Client: What is the most distinctive residue at this site?

Consultant: A methionine on one of the target's helices, offering a flexible, greasy side chain beside an acidic N-terminal loop. The target is a DNA-binding helix-turn-helix protein from Mobiluncus curtisii, possibly just one domain of it. Every structure and binding effect here is computed rather than measured.

Client: The target sequence is MDMEIVETPVDTPEKFGQLIRMRRVIFDYTQENLAEKAGVSRMAIKRLEAGNPNVRLDTALKAAQAVGVPLPTILEGNPK

The starting nanobody, numbered sequentially along its chain, is EVQLVESGGGLVQAGGSLRLSCVASGISSSIKNGAWYRQPPGNERDWVATIYGSKLKYADSVKGRFTVSRDNAKNTLYLQMNSLEPEDTATYYCWDSNRLIWGQGTLVTVSS

Here is the predicted structure of the unmutated complex.
């Protein structure tokens, strides 16, 4: 299934979370299904989709991979 | 800049129907794919329905009662809400999946 191009930079946790949630819904995944596919907890998925800026980079990468979102070569995130 | 404008909200009695509209403002603006969310008073914003290409997806709480659609000629997304219940009372927001932007919201109040 071809996904359409997002017409704005995905440069905030809120936009990233919205993109992940949209892909999950389109693929008919529950948050629990996505968490299992990504190898993270369901709560981590919930926080990610809500745009929580403190979500671990590892979680964000795993979730994006699980729903086929290509990531840029440079990923802007919160410094730890 | 593109903004989404929802309309069609209001007060309706339980069992009634409303149709919400969402139009993108701005020159050459269009809405292709999007979703409807709602925020009940004092609660978080919840997903309601999504239209993406030919795919239509609904939250379990609205399935069979709500229908999301798109009119490409009018660049408008619709949410047809039937058999409304007091629990459907919320501010309804349109969301554009290509631009990742929200509308301003339209209030729906369902009285018993």
């Amino acid at each position: 299934m071809d996904m359409e191009i997002v017409e704005t930079p995905v440069d905030t946790p809120e936009k990233f979370g919205q993109l992940i949630r949209m892909r999950r819904v389109i693929f008919d995944y529950t948050q629990e299904n996505l968490a299992e596919k990504a190898g993270v907890s369901r709560m981590a998925i919930k926080r990610l989709e809500a745009g929580n800026p403190n979500v671990r980079l590892d979680t964000a990468l795993k979730a994006a991979q699980a729903v086929g979102v290509p990531l840029p070569t440079i990923l802007e995130g919160n410094p730890k | 800049e593109v903004q989404l404008v929802e309309s069609g909200g209001g007060l309706v009695q339980a069992g009634g129907s409303l149709r919400l509209s969402c139009v993108a403002s701005g020159i050459s603006s269009s809405i292709k794919n999007g979703a409807w969310y709602r925020q009940p008073p004092g609660n978080e914003r919840d997903w309601v329905a999504t239209i993406y290409g030919s795919k239509l997806k609904y939250a379990d709480s609205v399935k069979g009662r709500f229908t999301v659609s798109r009119d490409n000629a009018k660049n408008t997304l619709y949410l047809q809400m039937n058999s409304l219940e007091p629990e459907d009372t919320a501010t309804y927001y349109c969301w554009d999946s290509n631009r990742l932007i929200w509308g301003q919201g339209t209030l729906v109040t369902v009285s018993s």

How do they meet?

Consultant: That methionine, target M22, touches binder Y52, W95 and S97. The binder's CDR3 runs along the target's loop around E4 and E7, while framework Y37, W47 and W102 rest on the helix at target R21, V25 and Q18, respectively.

Client: The opening round puts N33F in the binder's CDR1. Which way does binding move?

Consultant: Sharply downward, by prediction, with no reliable pose. N33 hydrogen-bonds to target E4, which a bulky, nonpolar phenylalanine side chain cannot do.

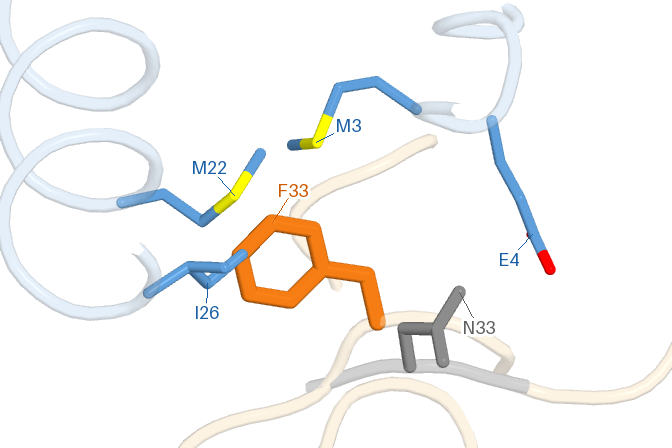
N33F overlaid on the earlier pose near target E4 and M22, with the old side chain gray, the new one orange and target residues blue. Here and below, any dashes link polar atoms that lie close in one sampled model; some don't hold up in repeat predictions, and the text doesn't count them.

Client: Would Y52N/S97A/N98F destabilise the complex?

Consultant: Yes, severely, the prediction says; no convincing arrangement emerges. Y52 in CDR2 normally covers target M3, M22 and I26 and bonds to the E4 backbone. In CDR3, S97 touches target M22 and N98 hydrogen-bonds along the loop. With all three changed, blame cannot be assigned.

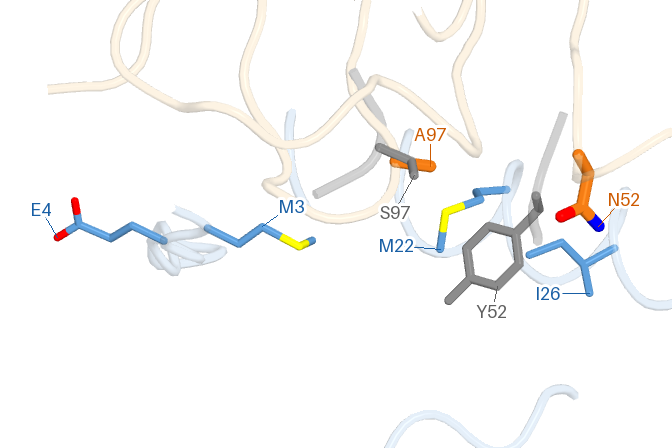
Y52N and S97A near target M3, E4, M22 and I26.

Client: How would N98R fare against the starting design?

Consultant: Likely better, and it becomes the baseline. The asparagine's hydrogen bonds to target E4 and the I5 backbone give way to salt bridges with E4 and E7, while the backbone pairing with E7 survives. A long, positive side chain plausibly suits this acidic loop.

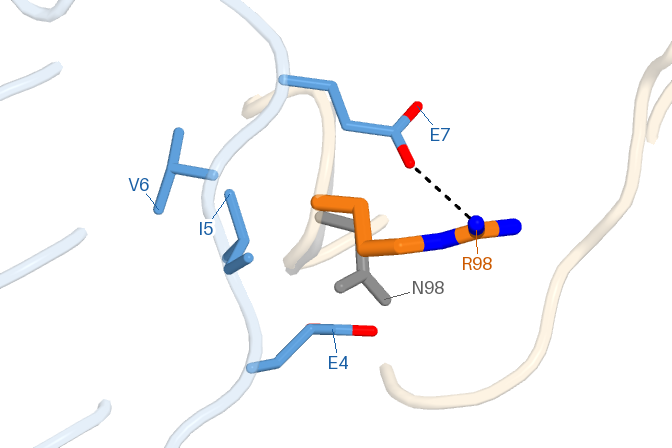
N98R beside target E4, I5, V6 and E7.

Client: What happens with K57P/R99Y?

Consultant: Predicted binding stays level, so the baseline stands. Proline in CDR2 keeps the contact with target V25 but forfeits the salt bridge to target D28. Tyrosine in CDR3 leans on target E7, which loses its salt bridges to both R99 and R98. Those charge pairs may be dispensable, or offset by the new packing.

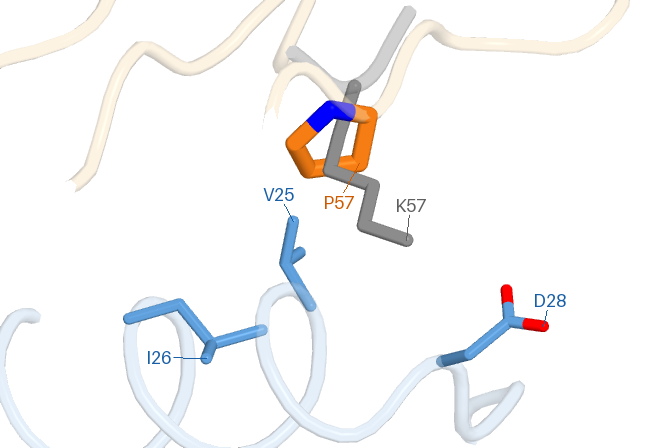
K57P near target V25, I26 and D28.

Client: Does S28N shift binding either way?

Consultant: No real shift is predicted, and it is not kept. Neither side chain at this CDR1 position holds a lasting target contact. Binder R99 loses its bridge to target E7, apparently at little cost.

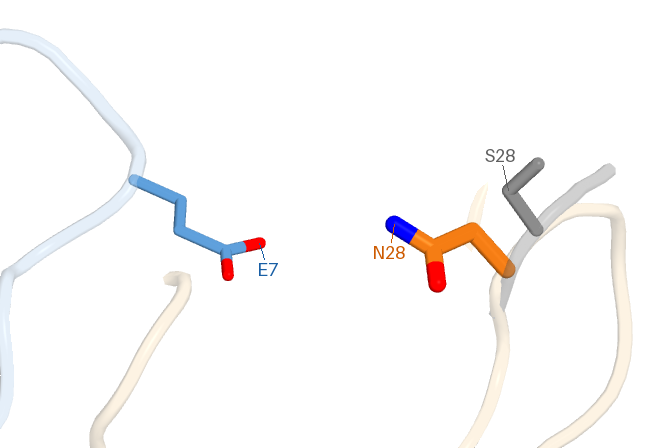
S28N with target E7.

Client: Would S97L/R99L destabilise the complex?

Consultant: Yes, it is likely less stable, so we keep the baseline. S97 hydrogen-bonds to target E4 there, whereas leucine only grazes E4, V6, L19 and M22. L99 trades the salt bridge with target E7 for packing, and binder T50 replaces Y52 against target M22. Lost polar bonds may explain it, though neither substitution is isolated.

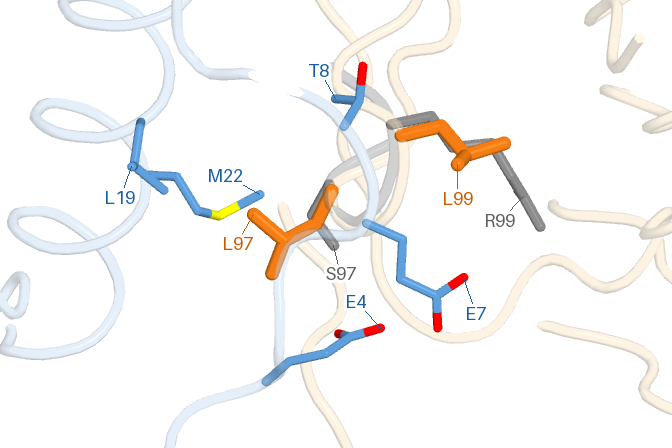
S97L and R99L among target E4, E7, T8, L19 and M22.

Client: How would N33D/Y52R/K55S compare?

Consultant: Likely far worse, with no dependable pose. Aspartate would put negative charge beside target E4, arginine would replace a ring lying on hydrophobic residues, and serine probably cannot reach target M1 and I26 as K55 in CDR2 does. Any of these could contribute.

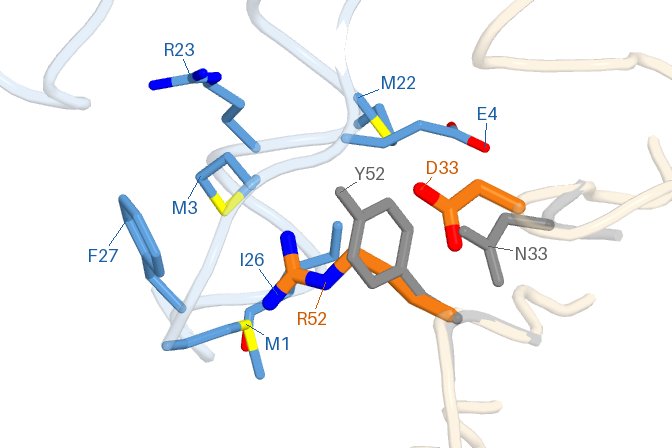
Y52R and N33D overlaid on the earlier pose near target M3, E4, M22 and I26.

Client: What does S97Y do to binding?

Consultant: Binding probably deteriorates greatly. The tyrosine touches target M22 but gives up serine's hydrogen bond to E4. Binder W95 also loses its bond to target Q18, and R99 its bridge to target E7, suggesting that the ring disturbs CDR3 in this setting.

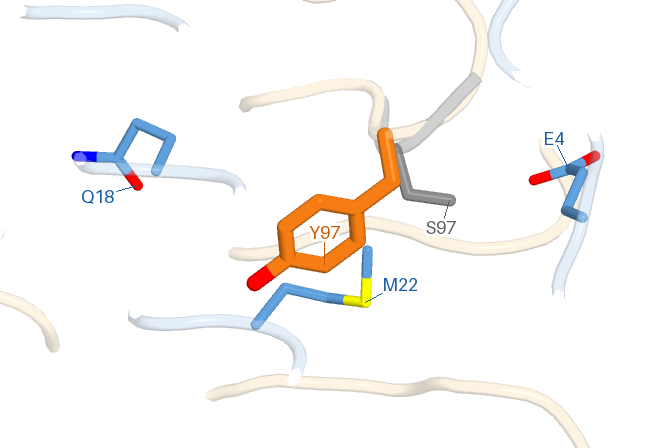
S97Y near target E4, Q18 and M22.

Client: Which direction for N33H?

Consultant: Steeply downward in the prediction. Histidine still lies against target E4, but the hydrogen bond is gone. Alongside N33F, this suggests the position needs a small, well-aimed donor.

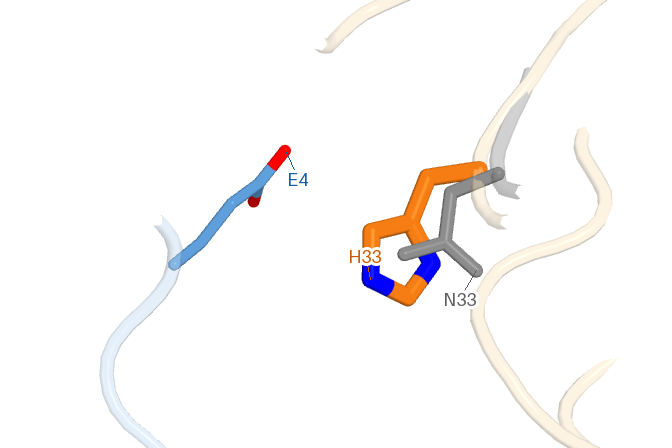
N33H beside target E4.

Client: Would K55R/S97Y/L100I destabilise the complex?

Consultant: No, it is likely stabilised, and this becomes the baseline. Y97 now sits against target E4, V6, L19, M22 and I26 and hydrogen-bonds to R23. I100 in CDR3 keeps leucine's contacts with target V6, T8 and K15 and adds Q18, while R55 only brushes target M1 and I26. Binder A35, Y37 and T50 close on target M22 as Y52 leaves it. Since S97Y alone is predicted to hurt, the ring seems to need one or both companions to settle in.

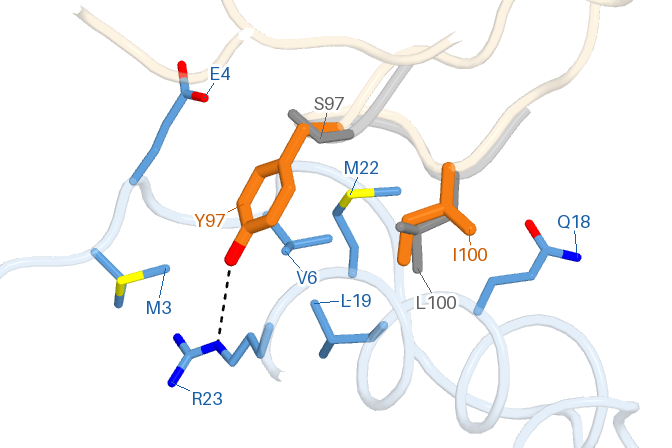
L100I and S97Y among target V6, Q18, L19, M22 and R23.

Client: How would L56K fare?

Consultant: Likely on par with the baseline, which stays. This CDR2 position has no persistent target contact as leucine or lysine, so the charge presumably finds no partner.

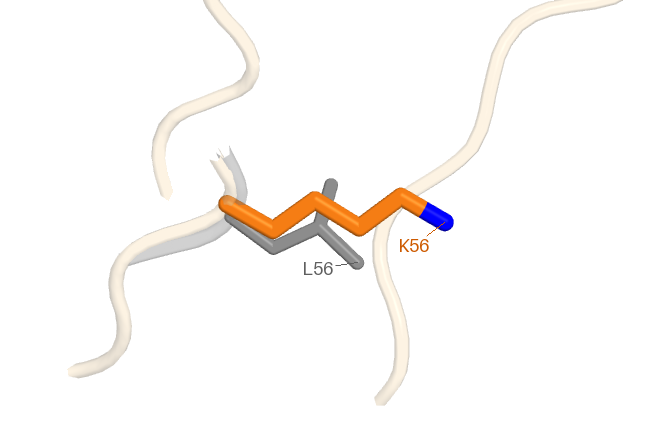
L56K, with no target residue close enough to draw.

Client: What happens with K32D/I100V?

Consultant: Binding probably falls a long way, and no trustworthy pose remains. K32 in CDR1 skims target E4, so aspartate could repel it. Valine also shortens the side chain lying between the target's loop and helix.

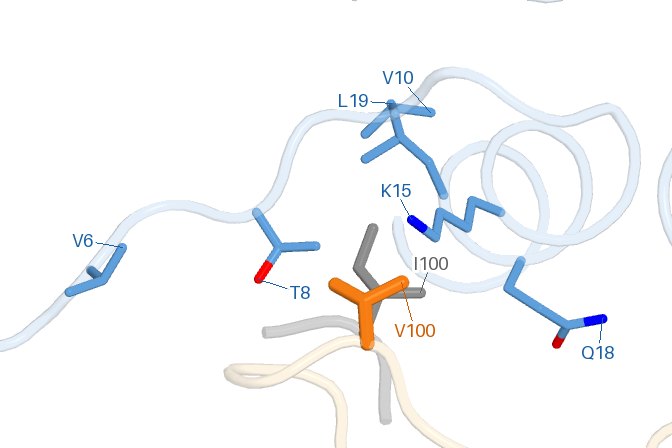
I100V near target V6, T8, K15 and Q18.

Client: Which way does A35L/R99S move binding?

Consultant: Far downward, as modelled, again without a credible pose. A35 in CDR1 sits against target M22, where leucine may not fit. R99 has only glancing contact with target E7 and T8, so crowding is my suspicion, though the pair cannot prove it.

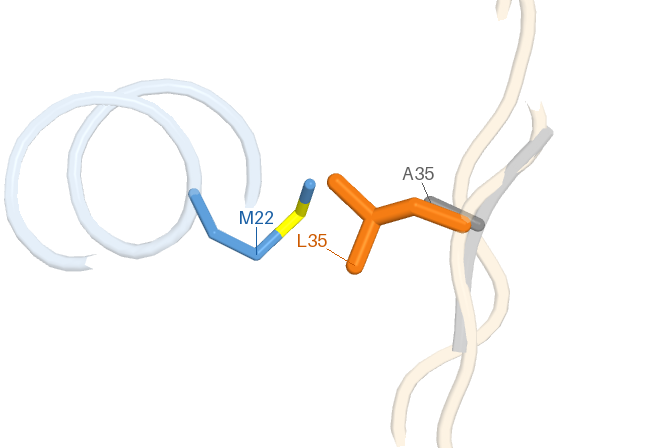
A35L overlaid on the earlier pose beside target M22.

Client: Would I100V by itself destabilise the complex?

Consultant: Yes, that is the prediction, so isoleucine stays. Valine keeps target K15 but loses V6, T8 and Q18, and a new backbone hydrogen bond from binder R99 to target T8 does not compensate. One carbon less seems too short to span loop and helix.

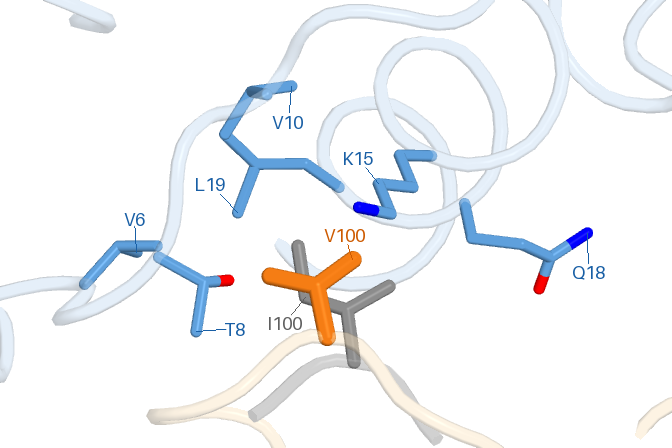
I100V among target V6, T8, K15 and Q18.

Client: How would Y97A/R98T/I100L fare?

Consultant: Likely much worse. Alanine retains only faint contact with target V6 and M22 and loses the bond to R23. Threonine keeps the backbone pairing with target E7 but neither salt bridge, and leucine lets go of target Q18. Binder A35, Y37 and T50 also leave target M22, although Y52 returns to it. The losses probably add up.

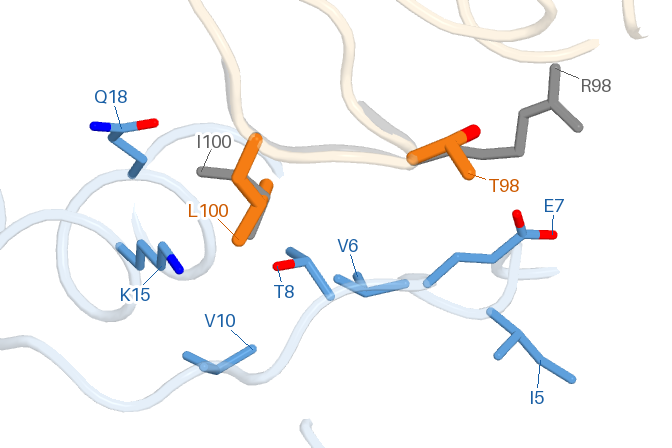
I100L and R98T near target V6, E7, T8, K15 and Q18.

Client: What does R55F do?

Consultant: Binding probably deteriorates sharply. Phenylalanine rests on target V25 and I26, replacing arginine's light touch on M1 and I26, while binder Y97 loses I26. The rings may compete for that surface, though the contacts hardly explain so large a drop.

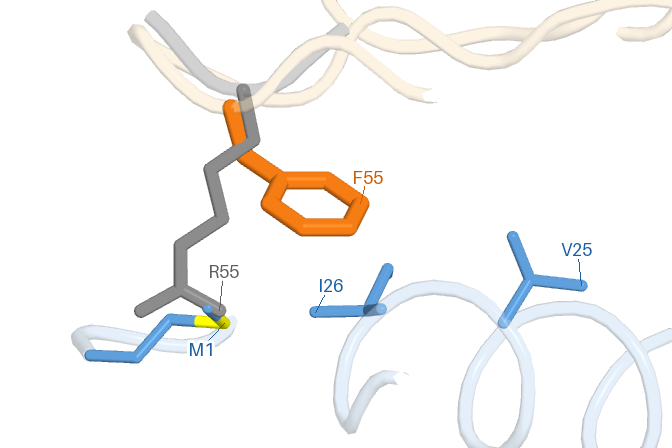
R55F near target M1, V25 and I26.

Client: Which direction for N33A/Y52N?

Consultant: Strongly downward, by prediction, with no settled pose. Alanine cannot hydrogen-bond to target E4. Asparagine lacks tyrosine's ring for target M3 and I26 and may not reach the E4 backbone. Both holds on E4 are thus at risk together.

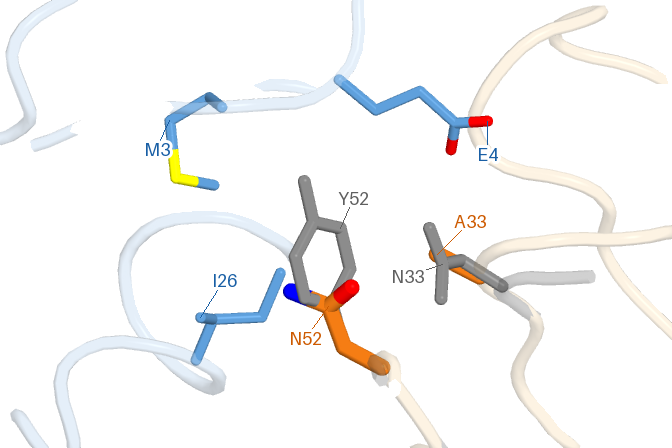
Y52N and N33A overlaid on the earlier pose near target M3, E4 and I26.

Client: Would K32N/R98T/I100A destabilise the complex?

Consultant: Yes, heavily, it is predicted, leaving no believable pose. The first two substitutions remove positive charge near target E4 and E7. Alanine cuts binder position 100 back even further than valine does, presumably leaving a gap.

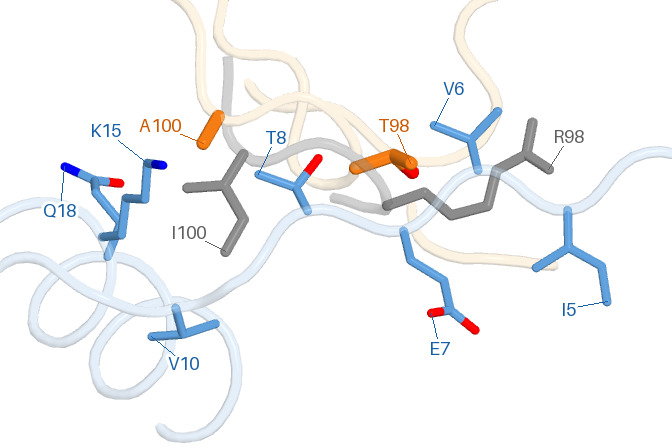
R98T and I100A near target V6, E7, T8, K15 and Q18.

Client: How would S29A/R99L fare?

Consultant: Likely better, and both are carried forward. L99 packs against target E7, which arginine only skims in the preceding baseline, although binder R98 loses its bridge to target E4. Position 29 in CDR1 makes no lasting contact either way. Leucine is the more visible explanation, but it also appears in the unfavorable S97L/R99L, and an indirect effect of S29A remains possible.

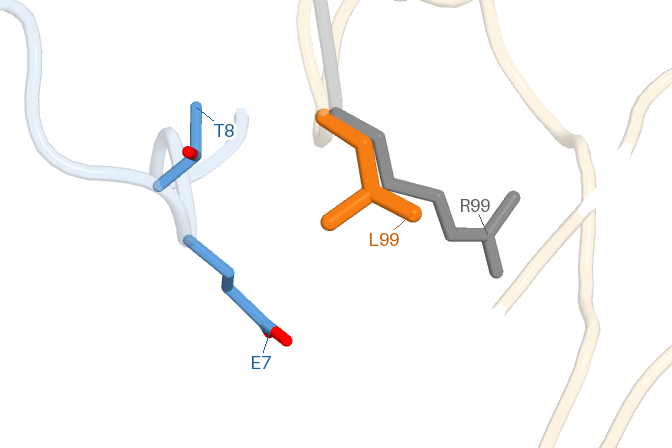
R99L beside target E7 and T8.

Client: Which design comes out best overall?

Consultant: That one, carrying S29A/K55R/S97Y/R98 as described, or in full S29A/K55R/S97Y/N98R/R99L/L100I. It is predicted to bind far better than the start, with moderate confidence in the modelled interface. Its sequence is EVQLVESGGGLVQAGGSLRLSCVASGISASIKNGAWYRQPPGNERDWVATIYGSRLKYADSVKGRFTVSRDNAKNTLYLQMNSLEPEDTATYYCWDYRLIIWGQGTLVTVSS

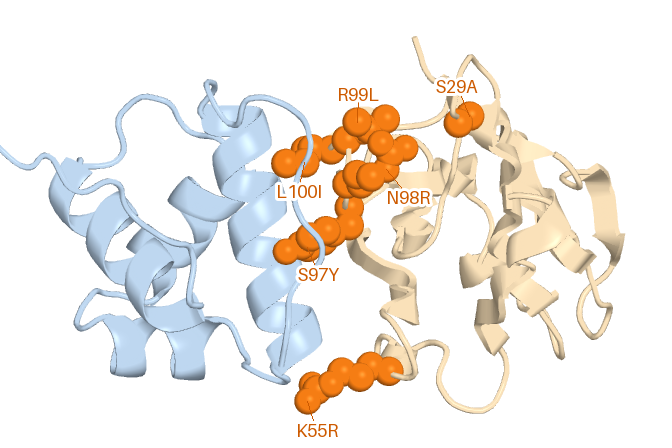
The final complex, with the target pale blue, the binder pale orange and side chains that differ from the start as orange spheres.

Client: So what does this target want from a binder?

Consultant: The predictions favor close packing around target M22, from binder A35, Y37, T50, W95 and Y97. That last tyrosine also reaches target L19 and R23, but looks favorable only when accompanied by K55R/L100I. At binder position 100 they favor isoleucine, long enough to connect target V6 and T8 with K15 and Q18.

Along the acidic loop, they favor a small donor, binder N33, for target E4, and a positive R98 paired with target E7. Every variant replacing binder Y52, which covers target M3 and I26, is predicted to suffer, though always alongside other substitutions. Binder positions 28 and 56 look tolerant, and 99 need not be charged.

They argue against rings at binder position 33, phenylalanine at 55 and shorter side chains at 100. Less certainly, they also disfavor extra bulk at 35 and acidic residues facing target E4.